# Nanobody design review: a VVA0879 family protein

The target is a VVA0879 family protein from Actinomycetes: MTATTEPRTLTQAELIVEATDRFGADPLKWAFLCPSCGDIATGQDFREALAANPRKHRSGADLTASDIVGQECIGRTLGALLKGQGKYAGRGCDWAAYGLFAGPWTITLPEGRTMHAFPLAPAA

The starting nanobody, numbered sequentially along its chain: QVQLVESGGGLVQAGGSLRLSCAASGSTFSDLAMGWYRQAPGKQRDFLAVITIRGNTLYADSVKGRFTISRDNAKNTAYLQMNSLKVEDTAVYYCAAESAYDEGVTYWGQGTQVTVSS

Modelled complex:
Amino acid sequence: MTATTEPRTLTQAELIVEATDRFGADPLKWAFLCPSCGDIATGQDFREALAANPRKHRSGADLTASDIVGQECIGRTLGALLKGQGKYAGRGCDWAAYGLFAGPWTITLPEGRTMHAFPLAPAA
Amino acid sequence: QVQLVESGGGLVQAGGSLRLSCAASGSTFSDLAMGWYRQAPGKQRDFLAVITIRGNTLYADSVKGRFTISRDNAKNTAYLQMNSLKVEDTAVYYCAAESAYDEGVTYWGQGTQVTVSS
């Protein structure tokens, strides 16, 4: 687990190549590792979690799996941020890659902007 | 707007300890993830530790076992306990905050100097 959480900087194209080589061409099967709790989640996992726990962007538009896979721990969709609950005991945790959480991966987008991401999980 | 004020920096001999505090105001503290960073002269700002609203923590490898982040929601304060300090820990230490519910907005403190002498 700890070796896969080392900081890396890669382009979006490099990420796509690595994910495709490791998990195949279907992006719903690409798996990312939460560096805090170790949960490994795919885009399909997020699709299912959002179907049961719909979320919205600040704009009011529906949040989709592609908006958050590799960007946050699945626990943030499954209730880890809900106020008024005691300890969160579900899958995942309240971790994210963006902002102050700092990745640990940095992805350079084609237009030159950067974003933070969770590491890709090891191959199954 | 969130305001963050660090305190507890100073001069310390190698092997010593310091506890940094970060007092937050202007928002509900229990909604904030809190973090500590440092920047040595001529270097990039380095991540050290973060603690979430649920109390989950992560540390940079360079400080694991020596530094401990904590929070006291009743006092609106986050802490960084720094033990076994080394000369290479000399830097300006920054507190940071981000709302768990308000992506993309990070607040920073002014920084506090920590100087470790041999």
């Amino acid at each position: 687990m700890t070796a896969t959480t080392e900081p890396r900087t890669l382009t979006q194209a490099e990420l796509i190549v690595e994910a495709t080589d490791r998990f195949g061409a279907d992006p719903l099967k690409w798996a990312f590792l939460c560096p805090s709790c170790g949960d490994i989640a795919t885009g399909q996992d997020f699709r299912e979690a959002l179907a049961a726990n719909p979320r919205k962007h600040r704009s009011g538009a529906d949040l989709t799996a592609s908006d958050i896979v590799g960007q946050e721990c699945i626990g943030r969709t499954l209730g880890a941020l809900l106020k008024g609950q005691g300890k969160y005991a579900g899958r995942g945790c309240d971790w994210a890659a963006y902002g102050l959480f700092a990745g640990p991966w940095t992805i350079t987008l084609p237009e030159g902007r950067t974003m933070h991401a969770f590491p890709l999980a090891p191959a199954a | 707007q969130v305001q963050l004020v660090e305190s507890g920096g100073g001069l310390v001999q190698a092997g010593g300890s310091l506890r940094l505090s970060c007092a937050a105001s202007g928002s509900t503290f229990s909604d904030l993830a809190m973090g500590w960073y440092r920047q040595a002269p001529g270097k990039q700002r380095d991540f050290l530790a973060v603690i979430t609203i649920r109390g989950n923590t992560l540390y940079a490898d360079s400080v694991k076992g020596r530094f401990t982040i904590s929070r006291d929601n009743a006092k609106n304060t986050a802490y960084l306990q720094m033990n076994s300090l080394k000369v290479e820990d000399t830097a300006v230490y920054y507190c940071a905050a981000e709302s768990a519910y308000d992506e993309g907005v990070t607040y920073w403190g002014q920084g506090t100097q920590v100087t470790v002498s041999s």

All structures and binding effects here are computed predictions, and none has been tested experimentally.

## The binder loops facing target L81 and L100

Round 1 makes G35→K in CDR1 and I53→T in CDR2, after which the binder is predicted to hold the target more loosely than the parent sequence, the best design so far. In the parent, binder G35 grazes target L100 and binder I53 rests against target L81. The variant cannot be placed reliably on the target, so crowding by lysine and loss of hydrophobic contact are only possible explanations. Neither edit is kept.

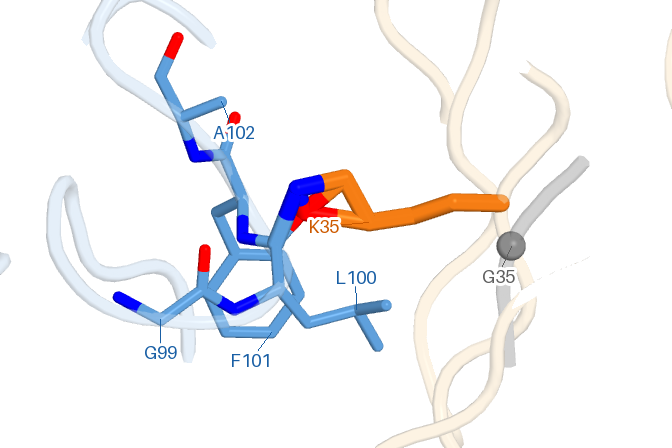
G35→K near target G99, L100, F101 and A102, with the old residue gray, the new one orange and the target blue. Here and below, any dashes link polar atoms that lie close in one sampled model; some don't hold up in repeat predictions, and the text doesn't count them.

With the CDR3 edits Y101→F and T106→G in round 2, predicted binding stays about level. The phenylalanine still meets target L81, but lacks the tyrosine's hydrogen bond to that residue's backbone and its contact with target K83. Binder T106 has only marginal contacts to lose, with target G99 and L100. This suggests that the ring matters more than its hydroxyl. The parent sequence is retained.

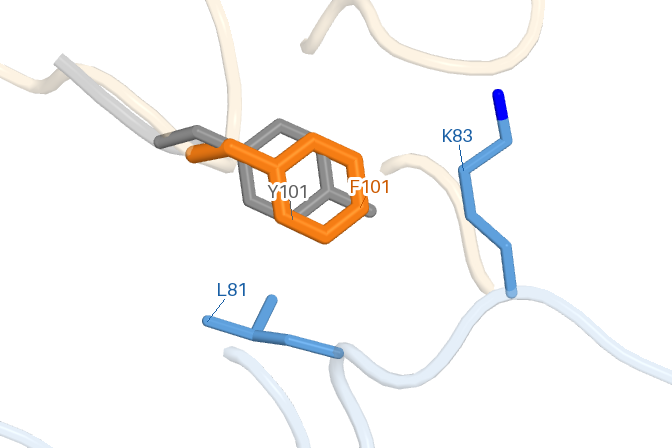
Y101→F beside target L81 and K83.

In round 3, R54→T in CDR2 and E103→D in CDR3 together appear unfavorable to modelled binding. Binder R54 hydrogen-bonds to the backbone of target A80 and L82 and also engages target D94, while binder E103 lies against target Y98. Threonine probably cannot match arginine's reach, but with paired edits and no dependable model of the variant complex, the cause stays open. Both are dropped.

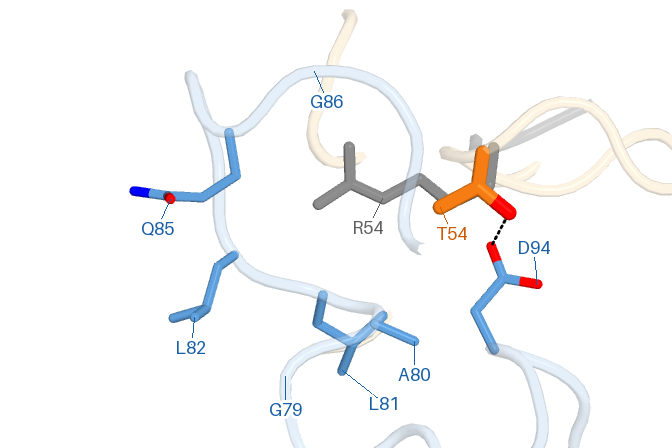
R54→T among target A80, L81, L82 and D94.

The round 4 variant, built from the parent sequence with I53→V and A96→W, is predicted to be the weaker binder. Valine shortens the side chain that meets target L81, and tryptophan adds considerable bulk at the base of CDR3, where alanine just reaches target L100. Either could disturb the fit, although the variant's placement is too uncertain to tell. The parent sequence stands.

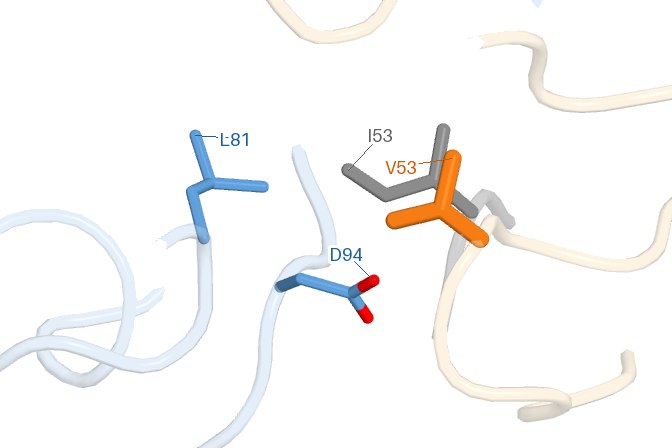
I53→V near target L81 and D94.

## CDR2 around target D94

As for R54→E alone in round 5, the binder is expected to bind more loosely, and the edit is discarded. No trustworthy bound arrangement emerges, but the parent's contacts suggest a reason. A glutamate side chain cannot donate hydrogen bonds to the backbone of target A80 and L82, and it would bring negative charge close to target D94.

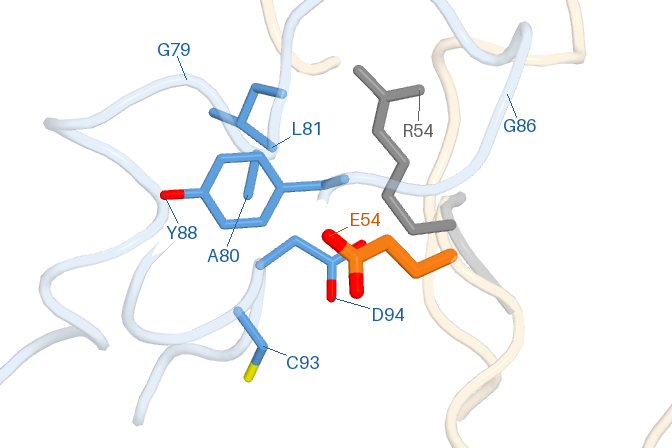
R54→E with target A80, L81, Y88 and D94.

After T52→S in round 6, the binder is predicted to hold the target far more tightly than the parent sequence does. Serine keeps the hydrogen bond to target D94 and the contacts with target W95 and F101, but no longer presses against D94. Removing threonine's methyl group may relieve crowding around that bond, though the contacts hardly explain so large a gain. This variant becomes the parent sequence.

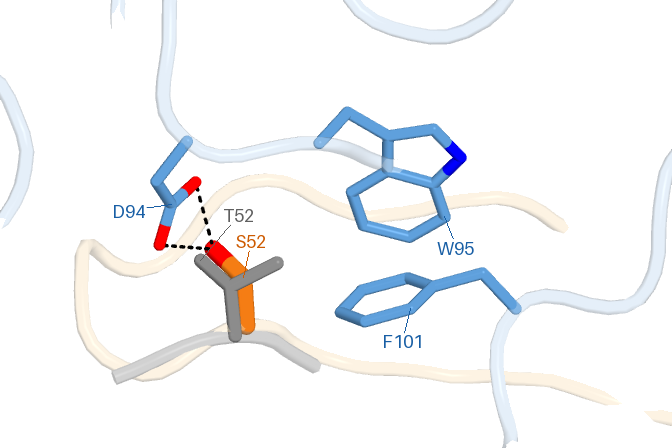
T52→S beside target D94, W95 and F101.

## Around target L100, K83 and W95

Given A96→S and A97→V in round 7, computed binding drops. Both CDR3 positions only skim target L100, before and after. Elsewhere, binder I53 loses its contact with target L81, while new contacts include binder A33 against target F101. An indirect shift in the loops is plausible, but neither edit can be singled out, and neither is carried forward.

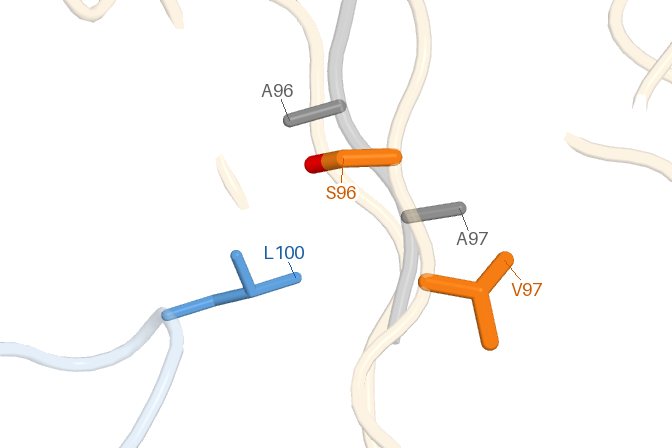
A96→S and A97→V near target L100.

Placed in the parent sequence in round 8, Y101→R seems to work against predicted binding. The tyrosine lies against target L81 and K83 and hydrogen-bonds to the L81 backbone. Arginine gives up these interactions and sets a positive charge near K83, so lost packing and repulsion probably both contribute. The tyrosine stays.

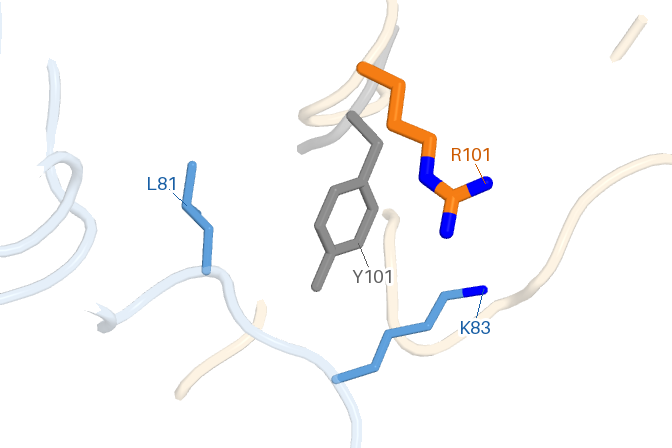
Y101→R beside target L81 and K83.

The round 9 variant carries M34→S in CDR1 and A97→L in CDR3, and is modelled as neither clearly stronger nor weaker than the parent sequence. Old and new residues alike make only glancing contact with target L100, which may be why sizeable side-chain changes have little net effect. The edits are not adopted.

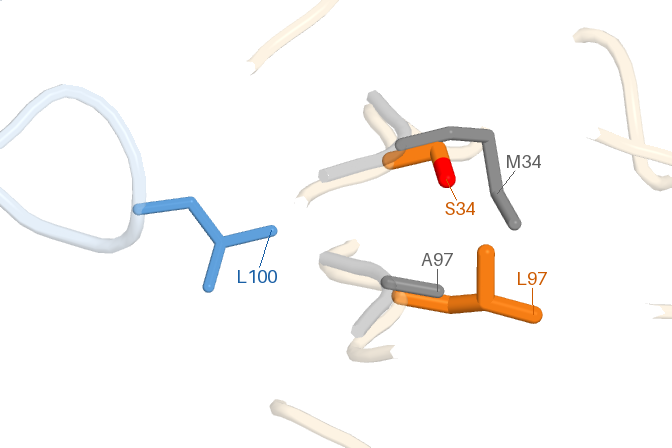
M34→S and A97→L near target L100.

For L58→M in CDR2 with E98→Q in CDR3, the round 10 prediction is tighter binding. Methionine preserves leucine's contact with target W95 and also reaches target P35. Glutamine keeps the hydrogen bond to the backbone of target L100 while removing a charge beside that hydrophobic residue. Binder E103 also gains a hydrogen bond to target Y98. Longer reach, easier burial of a neutral group or both could be responsible, and both edits enter the parent sequence.

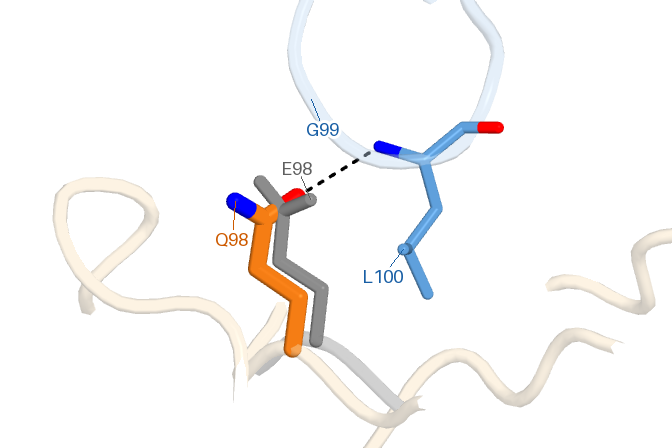
E98→Q beside target G99 and L100.

## CDR3 and target R58, R76 and K83

After A100→D in round 11, the modelled grip on the target is looser than the parent sequence's. Alanine lightly brushes target R76 and L81, whereas aspartate forms a salt bridge with R76. However, binder R54 and Y101 both lose their packing against target L81, and R54 loses its hydrogen bond there too. The new ion pair apparently fails to repay those losses, and alanine is retained.

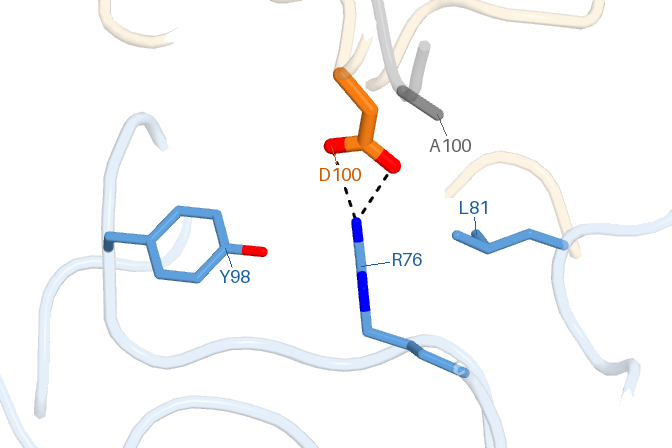
A100→D among target R76, L81 and Y98.

With Y101→E in round 12, predicted binding falls. The tyrosine's interactions with target L81 and K83 disappear, leaving glutamate with a faint contact to target R58. Binder R54 also trades target L81 for G86 and Y88. Since either charge at binder position 101 fares worse, the missing ring is a likely common cause. The edit is set aside.

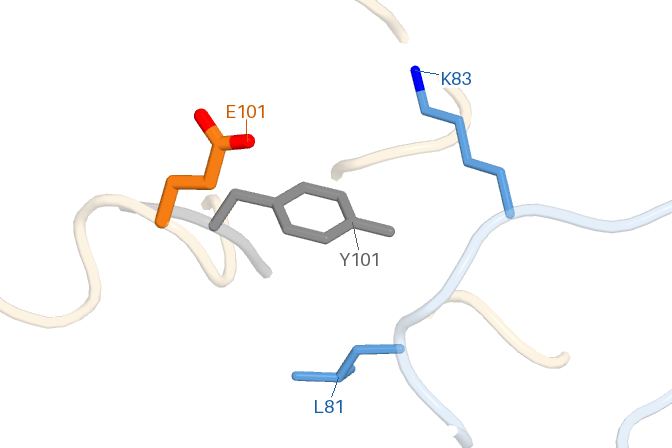
Y101→E near target L81 and K83.

Round 13 combines A100→D and Y101→E, and the pair looks unfavorable to computed binding. This time the glutamate forms a salt bridge with target K83 and a backbone hydrogen bond to target R58, while the aspartate, like alanine, scarcely meets target R76 and L81. Binder E103 loses its salt bridge to target R76, and binder R54 and position 101 let go of target L81. Charge pairing again seems a poor substitute for the L81 contacts, and the parent sequence is unchanged.

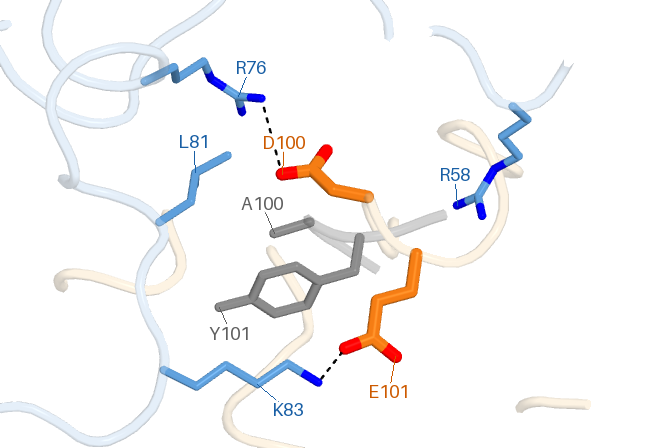
Y101→E and A100→D with target R58, R76, L81 and K83.

Built from the parent sequence with M34→V and E103→P, the round 14 variant is the stronger predicted binder. Proline stays against target Y98 but gives up glutamate's hydrogen bond to it and the salt bridge with target R76. Valine remains at the fringe of target L100, and neighboring binder A33 gains contact with target F101. Proline may stiffen CDR3 in a useful shape, or valine may help seat CDR1, but their effects cannot be separated. Both edits are carried forward.

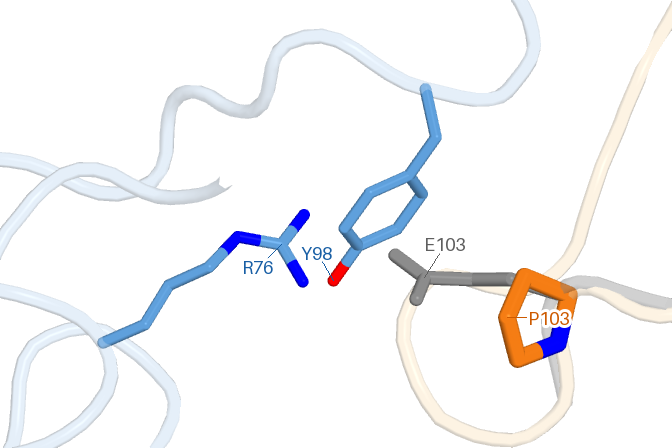
E103→P beside target R76 and Y98.

## CDR1 and CDR3 along target K83 and R58

Given D31→L in CDR1 in round 15, expected binding declines. A salt bridge with target K83 becomes a nonpolar contact with the same lysine. Binder Y101 also loses touch with K83, and binder R54 loses its hydrogen bond to target L81. The lysine appears to be better served by an acidic partner here, and the aspartate remains.

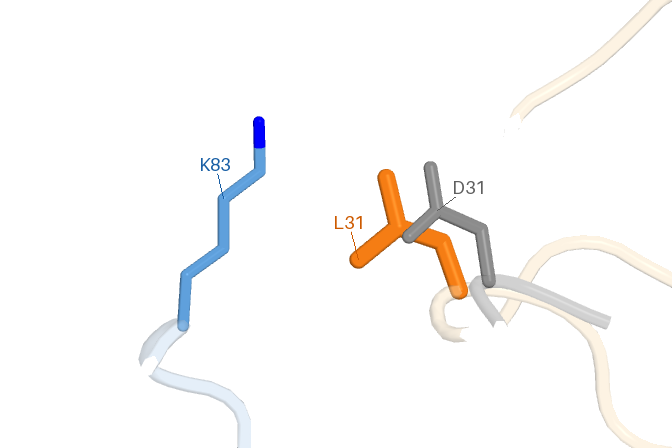
D31→L beside target K83.

In round 16, V34→T with Y101→L seems highly unfavorable to predicted binding. Threonine, like valine, hardly reaches target L100. Leucine still contacts target L81, but the tyrosine's hydrogen bond and its contact with target K83 are gone, as is binder R54's hydrogen bond to L81. This fits a need for an aromatic ring at binder position 101, although a polar threonine at a usually inward-facing position may share in the large loss. Neither edit is kept.

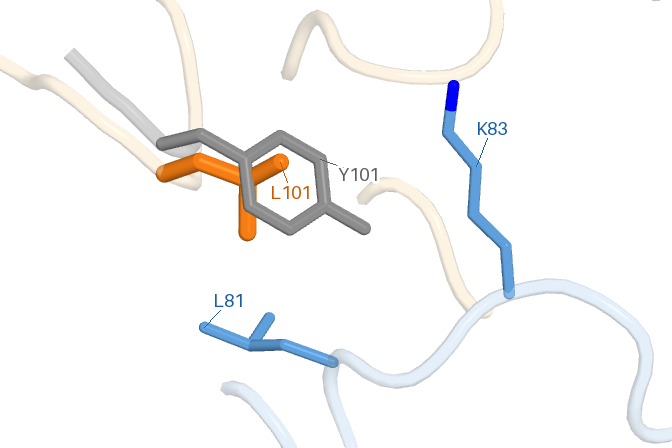
Y101→L near target L81 and K83.

As for D102→P with P103→V in round 17, the prediction is looser binding. The new proline touches target R58 but cannot form aspartate's salt bridge, while valine keeps the contact with target Y98 and adds target G99. Binder Y101 loses its hydrogen bond to target L81 and its contact with target K83. The lost charge, a reshaped loop or both may explain the result, and the parent sequence stands.

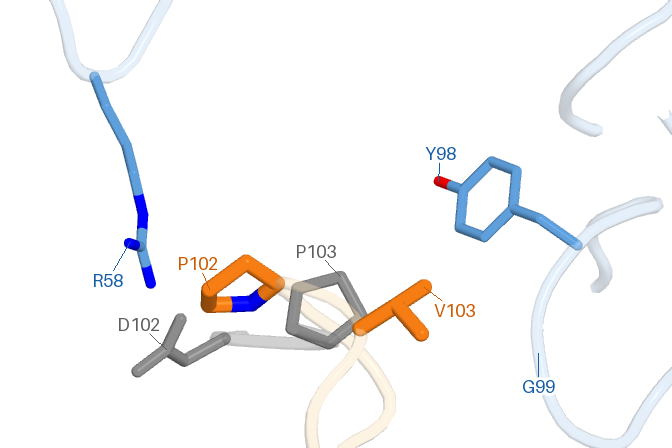
P103→V and D102→P with target R58, Y98 and G99.

## The whole interface

The best design comes from round 14 and is predicted to bind far better than the starting nanobody. It carries M34→V, T52→S, L58→M, E98→Q and E103→P.

Its sequence: QVQLVESGGGLVQAGGSLRLSCAASGSTFSDLAVGWYRQAPGKQRDFLAVISIRGNTMYADSVKGRFTISRDNAKNTAYLQMNSLKVEDTAVYYCAAQSAYDPGVTYWGQGTQVTVSS

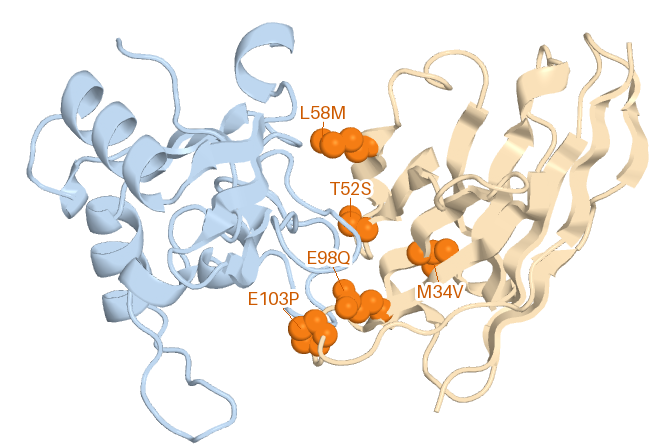
The final complex, with the target pale blue, the binder pale orange and side chains that differ from the start as orange spheres.

The predictions favor a CDR2 that offers hydrogen bonds to target D94 and hydrophobic cover to target W95 and F101. Binder S52 and N56 supply side-chain hydrogen bonds, with the small serine giving the only gain traceable to a single edit, while binder V50 and M58 provide nonpolar surface. Binder I53 meets target L81, and binder position 54 suits arginine, a long donor that reaches the backbone of target A80 through L82.

In CDR3, the models prefer an aromatic ring at position 101 against target L81. Neutral binder Q98 beside target L100 and binder P103 against target Y98 are also favored, though each arrives with a second edit. Acidic residues suit binder positions 31 and, less certainly, 102, opposite target K83 and R58.

The predictions argue against an acid at binder position 54 or 100, a charged or aliphatic residue at 101, and new salt bridges that come at the expense of contact with target L81.